Designing a minibinder against a Bacteroidota response regulator

An aspartate just ahead of a hydrophobic strand was the landmark of this site on a Bacteroidota response regulator, where an 89-residue minibinder laid its own strand between two of the target's. All the complexes described here were modelled, and every binding outcome is a prediction drawn from those models, not a measurement.

Target sequence: MVEDNKINMMLAKTLLKKIIPHVIILEAENGIVGVEKYIQNTPDLILLDIQMPLMNGYEVTLEIRKINQNIPIIALTAGTIKGEKEKCLEVGMDDYISKPIDKDFFEKTIFKWLNQINKR

Starting binder: SLHNMKYRIIVAYDADSGLSDRDMRRIRRAARRYLRENEGLDVEDEDDEDDDEEFDAEDLAFLATPAAQQQVRQKAMFLAAKLEVAAAQ

Computed backbone of the complex, before any changes:
């Protein structure tokens, strides 16, 4: 079970590097580190697993939205929990990507949100 | 033009715990129950439907392990601290 999360995240990182060859990927091993990295850096986009120990993806989003309403936050969701996608949007995430990750959908979603940053 | 941009992207996920999504839901539910029953703290939850589900035998077996209990205590401490900060405003 834990291998599926690692495989999806390895794929996500590989795809990000393909899309954005000079990308700086700031990895966080849980939600608390995710918030710390946000505070310590100037990230352009946050890709966020919902289920994480200590601070889950919903809690991370709520914390970040207290400071920044505009940064794209995209959830990685298993899609098997009732109401999870609706909850992601309710807490302030901008979009979601279902696991297992589909390459074309992932790339389209990342392009969508990064292009909006550039047009502002 | 994305090929020429230097974006900084946070990727946050559970890299180390070995916990499944179901395990993490079990821990969250247990931590919230602990706070309600032992501290009188009713922590708001984004997934309120989880509180209506009973712990089944597999849930209880998982939660009985020392590793799970440590995670429950850590989550409970985090939730209590978050509530304290909100109340201090």
């Amino acid at each position: 079970m834990v291998e599926d999360n690692k495989i999806n995240m390895m794929l996500a990182k590989t795809l990000l590097k393909k899309i954005i060859p000079h990308v700086i990927i700031l990895e966080a091993e849980n939600g608390i580190v995710g918030v710390e990295k946000y505070i310590q850096n100037t990230p352009d986009l946050i890709l966020l697993d919902i289920q994480m120990p200590l601070m889950n993806g919903y809690e991370v989003t709520l914390e970040i939205r207290k400071i920044n309403q505009n940064i794209p936050i995209i959830a990685l969701t298993a899609g098997t929990i009732k109401g999870e996608k609706e909850k992601c949007l309710e807490v302030g995430m901008d979009d979601y990507i279902s696991k297992p990750i589909d390459k074309d959908f992932f790339e389209k979603t990342i392009f969508k949100w990064l292009n909006q940053i550039n047009k502002r | 033009s994305l090929h020429n941009m230097k974006y900084r992207i946070i990727v946050a996920y559970d890299a180390d715990s070995g916990l499944s999504d179901r395990d993490m839901r079990r821990i969250r539910r247990a931590a919230r129950r602990y706070l309600r029953e032992n501290e009188g703290l009713d922590v708001e939850d984004e997934d309120d439907e989880d509180d209506d589900e009973e712990f089944d035998a597999e849930d209880l077996a998982f939660l009985a392990t020392p590793a799970a209990q440590q995670q429950v205590r850590q989550k409970a401490m985090f939730l209590a601290a978050k509530l304290e900060v909100a109340a201090a405003q």

That aspartate, target Asp44, hydrogen-bonded with the backbone of binder Arg8. Binder residues 7 to 13 paired with target Ile24 to Ala28 on one side and Asp44 to Asp49 on the other, while the binder's third helix touched target Leu54, Met55 and Glu59. Each variant was made from, and compared with, the best design so far, called the parent sequence.

The p.Leu2Ile and p.Gln71Met pair was predicted to be neutral for binding. In the binder's opening loop, isoleucine covered target Phe111 and Leu114 as leucine had. In the third helix, Met71 exchanged a graze of target Pro53 for packing against Leu54, while binder contacts with target Asn41 and Gln51 were lost.

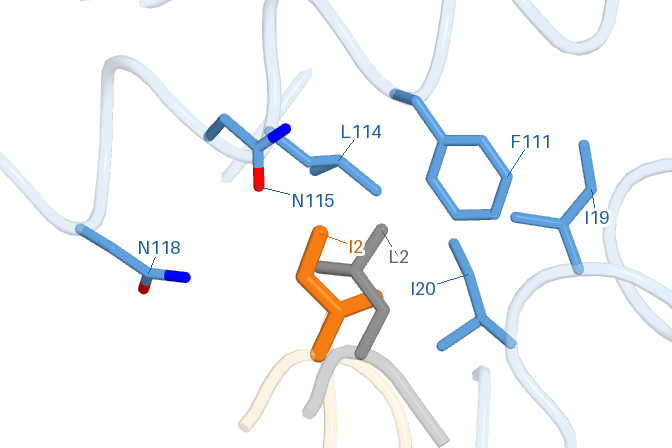
The p.Leu2Ile site, with the old side chain gray, the new one orange and target residues, including Phe111 and Leu114, blue. Dashes in these pictures mark polar contacts in a single prediction; the discussion ignores those that don't recur across predictions.

Next came p.Arg8His with p.Glu46Ser, and predicted affinity was maintained. His8 kept the strand's backbone bonds to target Asp44 but lost the hydrogen bond to Asn41. Ser46 gave up a loop's contacts with target Tyr58 and Lys87, and the pose shifted, suggesting that those contacts were dispensable.

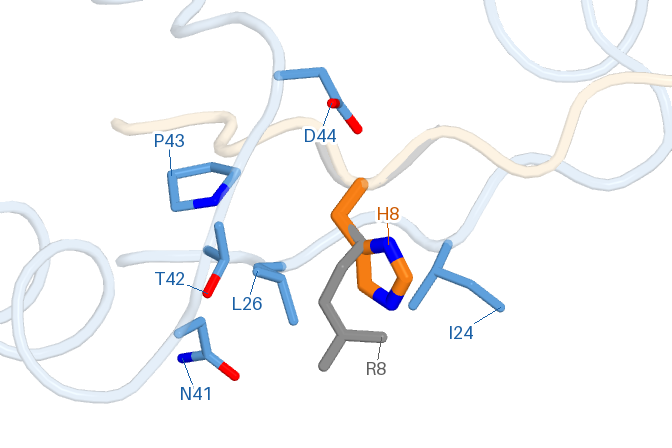
Binder p.Arg8His beside target Ile24, Asn41 and Asp44.

Relative to the parent sequence, p.Arg8Lys with p.Ile10Leu did not appreciably alter the modelled association. Lys8 added packing against target Leu26 and Pro43 and bonded to the Asn41 backbone. Further along the strand, Leu10 kept most of isoleucine's largely hydrophobic surroundings, trading target Lys37 for Gly34.

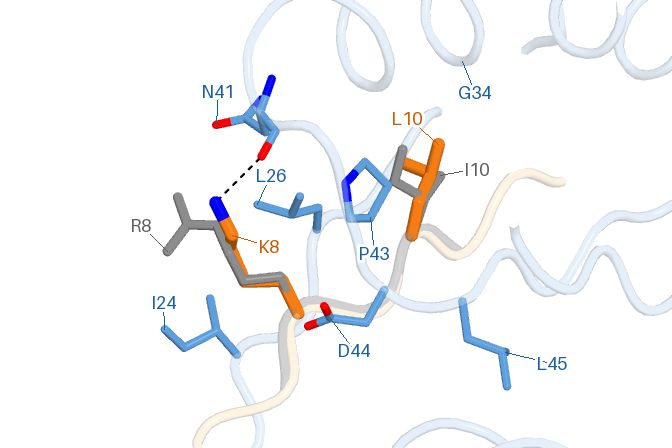
Binder p.Arg8Lys and p.Ile10Leu with target Leu26, Gly34, Asn41 and Pro43.

According to the structural model, p.Arg8Leu decreased binding. Arginine had rested against target Ile24 and bonded to Asn41, but the leucine variant could not be placed reliably, so its contacts offered no explanation.

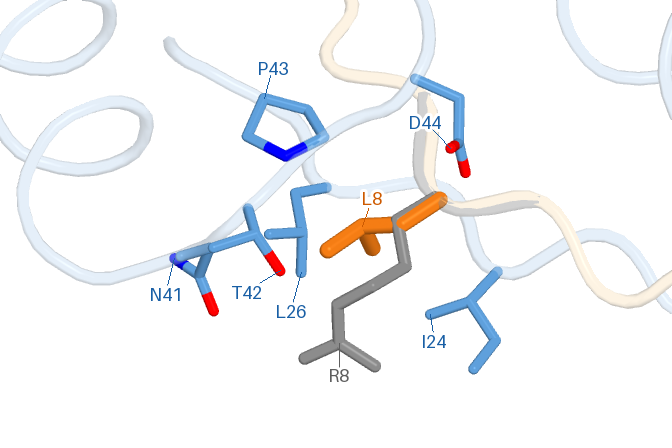
Binder p.Arg8Leu near target Ile24, Asn41 and Asp44.

With p.Ile10Val, the binder was predicted to hold the target about as tightly. The smaller side chain lost target Tyr38 but retained Leu26, Lys37, Pro43 and Ile46, along with the backbone pairing. Valine, like isoleucine, is beta-branched and generally suits a strand.

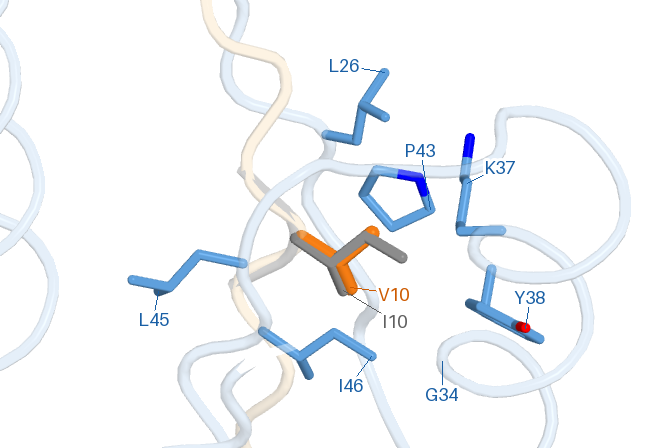
Binder p.Ile10Val among target Leu26, Tyr38, Pro43 and Ile46.

The binder with p.Lys6Met and p.Val11Ile matched the parent sequence in computed binding. Loop position 6 only skimmed the target with either residue. On the strand, Ile11 reached target Leu16 and Leu47 as well as Ile25, with no evident net benefit.

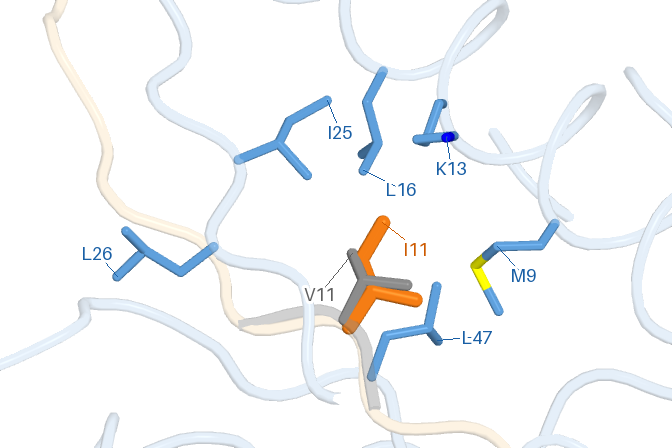
Binder p.Val11Ile with target Leu16, Ile25 and Leu47.

The p.Arg8Lys mutation alone was neutral for predicted binding. Lysine preserved the contact with target Ile24 and the backbone bonds to Asp44. It made no bond to Asn41 this time, another sign that this bond mattered little.

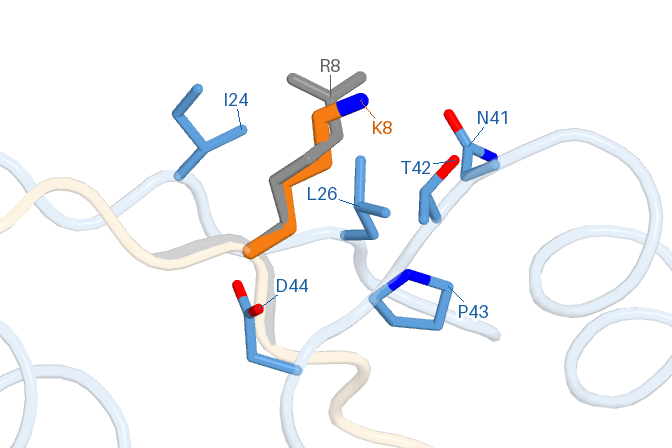
Binder p.Arg8Lys beside target Ile24, Asn41 and Asp44.

For p.Asp16Ile with p.Asp21Asn, expected affinity held steady. Loop residue Ile16 leaned on target Glu29, which aspartate had only brushed. In the first helix, Asn21 kept target Gln51 and added a hydrogen bond to Asn5, while binder Arg25 lost target Ile81. The starting design remained the parent sequence.

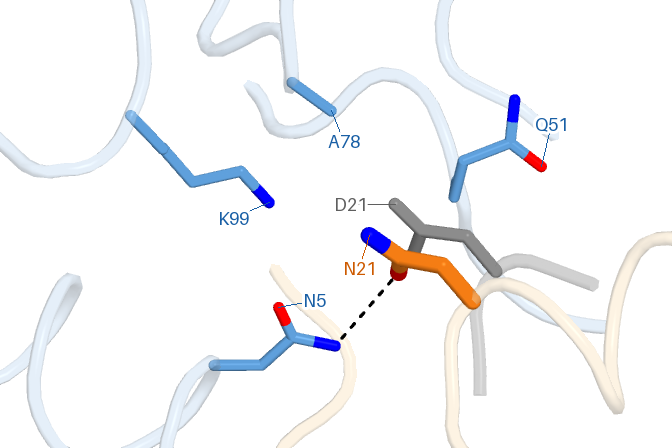
Binder p.Asp21Asn near target Asn5 and Gln51.

Relative to the parent sequence, p.Ala12Met with p.Ala81Val greatly strengthened the predicted association, and both were carried forward. On the strand, Ala12 had packed only against target Met52, whereas methionine also reached Ala28, Gly34, Ile46, Leu48 and Val60. In the third helix, position 81 went from no stable contact to lying against target Thr14, Leu15 and Lys18.

The pose shifted too, bringing binder Ser17 and Leu19 onto target Asp4, and binder Met24 onto target Ile7. Added hydrophobic burial was a plausible cause of the gain, but this variant could not separate the two mutations.

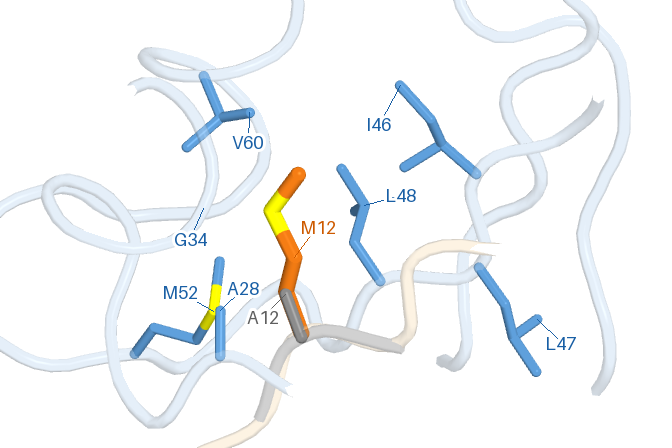
Binder p.Ala12Met among target Ala28, Ile46, Leu48, Met52 and Val60.

In the model, p.Asp14Asn with p.Met24Val decreased binding. Loop residue Asn14 kept target Pro53 and added Met52 and a backbone hydrogen bond to Asn5. In the first helix, however, the shorter Val24 lost target Ile7, and binder Ser17 and Glu84 let go of target Asp4 and Lys18, respectively. Those losses may have outweighed the additions.

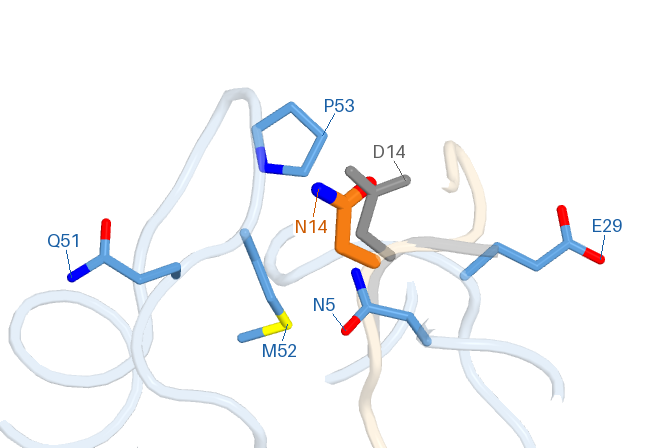
Binder p.Asp14Asn with target Asn5, Met52 and Pro53.

With p.Val11Phe, the modelled binder appeared to bind about as tightly. The ring left target Ile25 for Met9, Ala12, Lys13, Leu47 and Leu76, with the strand pairing intact. As with isoleucine, extra bulk here seemed to be tolerated without being rewarded.

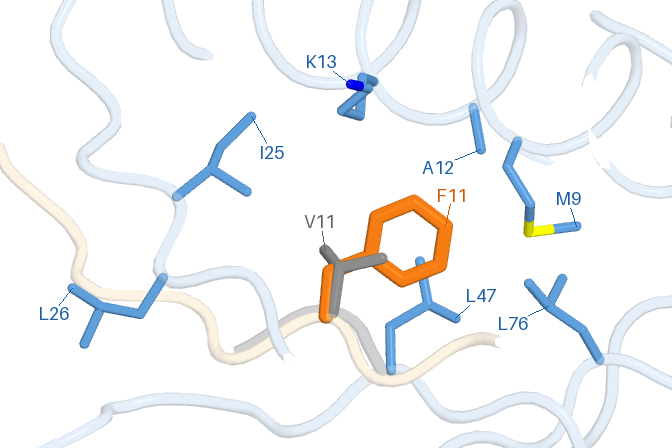
Binder p.Val11Phe among target Met9, Lys13, Leu47 and Leu76.

The binder with p.Met24Leu and p.Gln71Phe was predicted to underperform the parent sequence. Leu24 lost target Ile7 and merely grazed Pro53 and Leu54, while Phe71 lay against target Leu54 instead of skimming the target's N-terminus. Other binder contacts with target Asp4 and Ile7 also vanished, so release of that region probably contributed, whichever mutation caused it.

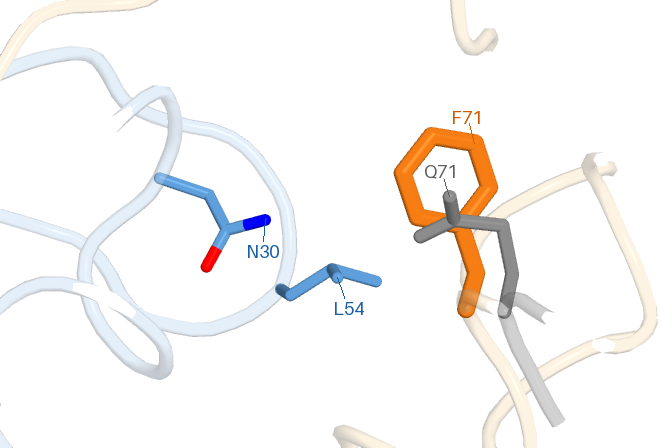
Binder p.Gln71Phe near target Asn30 and Leu54, with the old binder laid onto the new pose.

The p.Gln74Leu mutation hurt predicted binding. From the third helix, glutamine had hydrogen-bonded to target Asn8 and the Ile101 backbone while touching Pro100. Leucine packed against target Ile7, Asn8 and Leu11 instead, which apparently could not repay the loss of the amide's bonds.

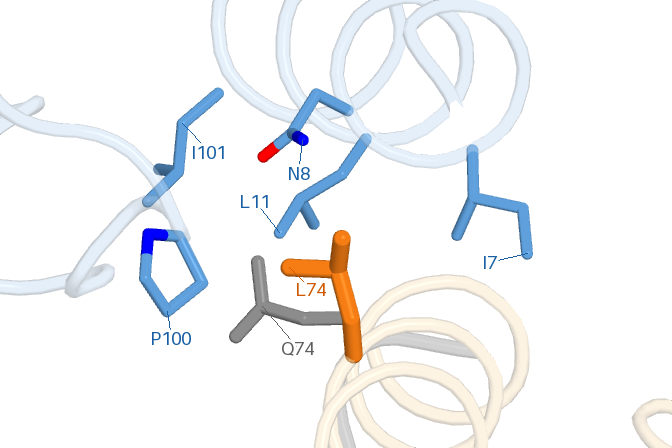
Binder p.Gln74Leu with target Asn8, Leu11, Pro100 and Ile101.

Then came p.His3Tyr with p.Met12Phe, and computed affinity worsened. Loop position 3 stayed on target Pro21, and Phe12 kept all of methionine's partners while adding target Gly31. The contacts did not explain the decline, although a rigid ring might fit that pocket less comfortably.

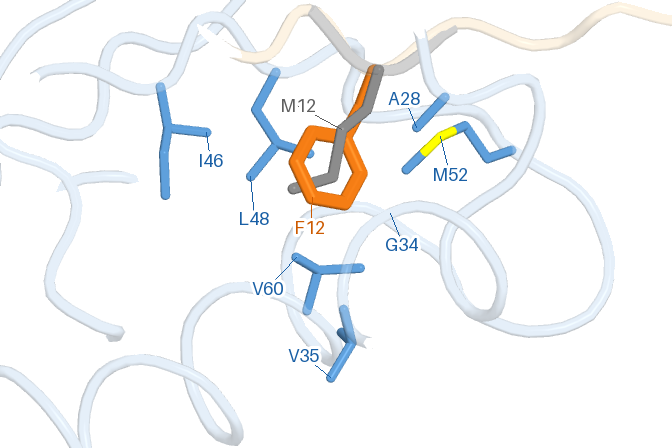
Binder p.Met12Phe among target Ala28, Ile46, Leu48 and Met52.

Compared with the parent sequence, p.Gln71Asn strengthened the modelled association and was kept. Glutamine had only brushed the target's N-terminal residues. Asparagine, one methylene shorter, settled against target Glu3 and Ile7 and hydrogen-bonded to the Asp4 backbone, suggesting a better-placed amide. Binder Val81 also gained target Lys103.

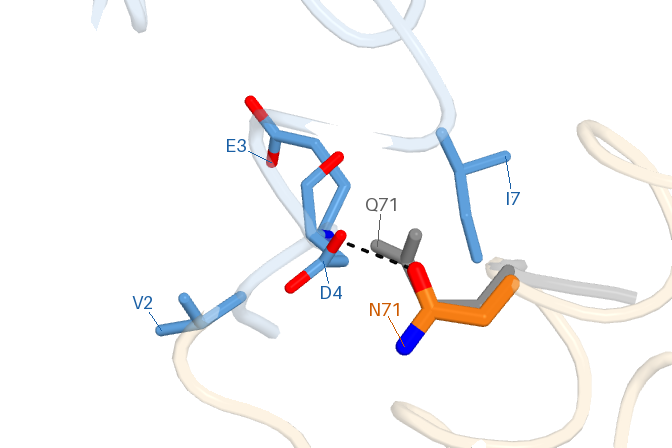
Binder p.Gln71Asn beside target Val2, Glu3, Asp4 and Ile7.

According to the model, p.Met24Ile with p.Pro66Tyr sharply decreased binding. Met24 had rested on target Ile7, and Pro66, in the third helix, on target Met1. No trustworthy pose emerged, leaving the cause open, though every variant that replaced Met24 had now fared worse.

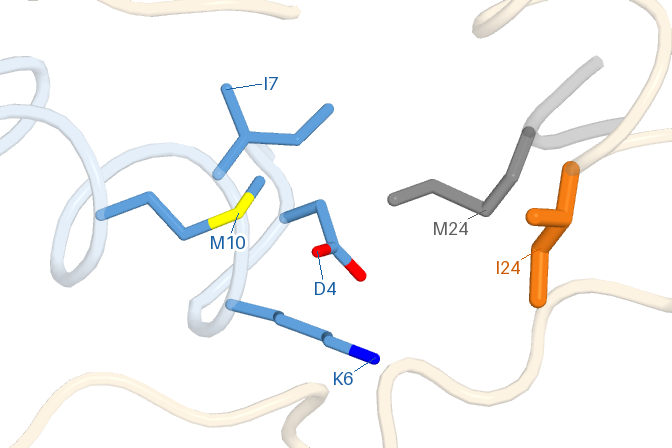
Binder p.Met24Ile near target Asp4, Lys6, Ile7 and Met10, with the variant laid onto the earlier design's pose.

With p.Met12Ala and p.Lys75Tyr, the binder was predicted to bind more tightly, and this became the parent sequence. Restoring Ala12 gave up most of the pocket but kept target Met52 and the backbone pairing. In the third helix, Tyr75 lay against target Ile7 and Met10, which lysine had scarcely reached. An aromatic ring plausibly suited that hydrophobic patch, though it was not tested alone.

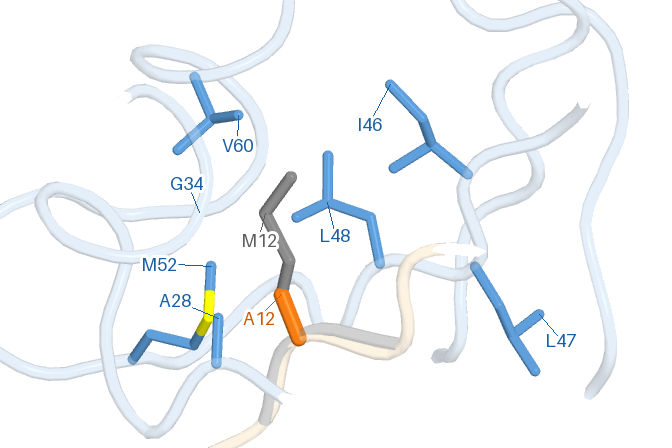
Binder p.Met12Ala with target Ile46, Leu47, Leu48 and Met52.

The binder with p.Arg8Met matched the parent sequence in predicted binding and was not adopted. Methionine kept target Ile24, Leu26 and the backbone bonds to Asp44, replacing the Asn41 hydrogen bond with packing against Asn41 and Pro43. Loss of charge alone therefore seemed unlikely to explain the earlier leucine result.

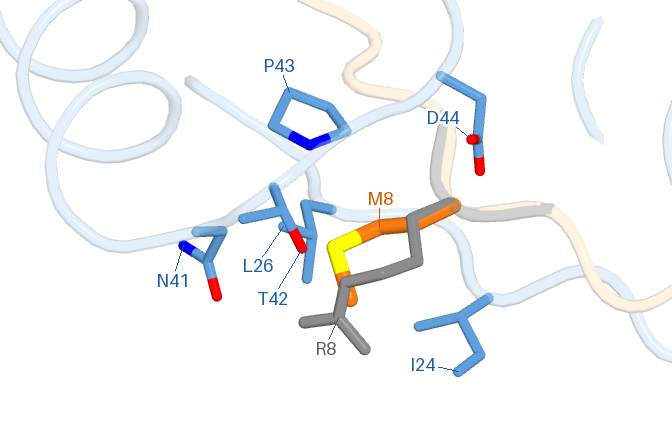
Binder p.Arg8Met beside target Ile24, Leu26, Asn41 and Pro43.

The best design overall carried p.Gln71Asn, p.Lys75Tyr and p.Ala81Val, all in the third helix. It was predicted to bind far better than the start, and its interface was modelled with confidence.

Final binder: SLHNMKYRIIVAYDADSGLSDRDMRRIRRAARRYLRENEGLDVEDEDDEDDDEEFDAEDLAFLATPAAQQNVRQYAMFLAVKLEVAAAQ

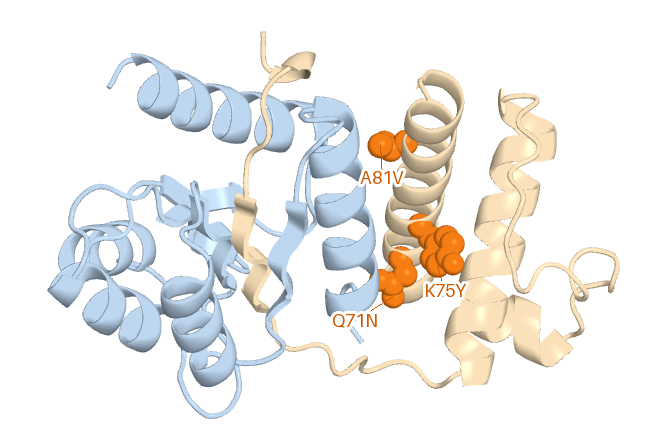
The whole final complex, with the target pale blue, the binder pale orange and side chains that differ from the start as orange spheres.

The predictions favored a binder that paired residues 7 to 13 with the target's strands and set its third helix along the target's first. The strand carried hydrophobic side chains at 9 to 11, accepting Ile, Leu or Val at 10 and Val, Ile or Phe at 11. Alanine sufficed at 12, and position 8 took Arg, Lys, His or Met.

On the helix, the models preferred hydrogen-bonding amides at Asn71 and Gln74, facing target Asp4, Asn8 and Ile101. The best design also placed aromatic Tyr75 on target Ile7 and Met10, small hydrophobic Val81 on target Thr14, Leu15 and Lys18, and the first helix's flexible Met24 on target Ile7. The predictions argued most directly against leucine at 8 or 74. On the weaker evidence of paired mutations, they also disfavored phenylalanine at 12 or 71 and branched replacements for Met24.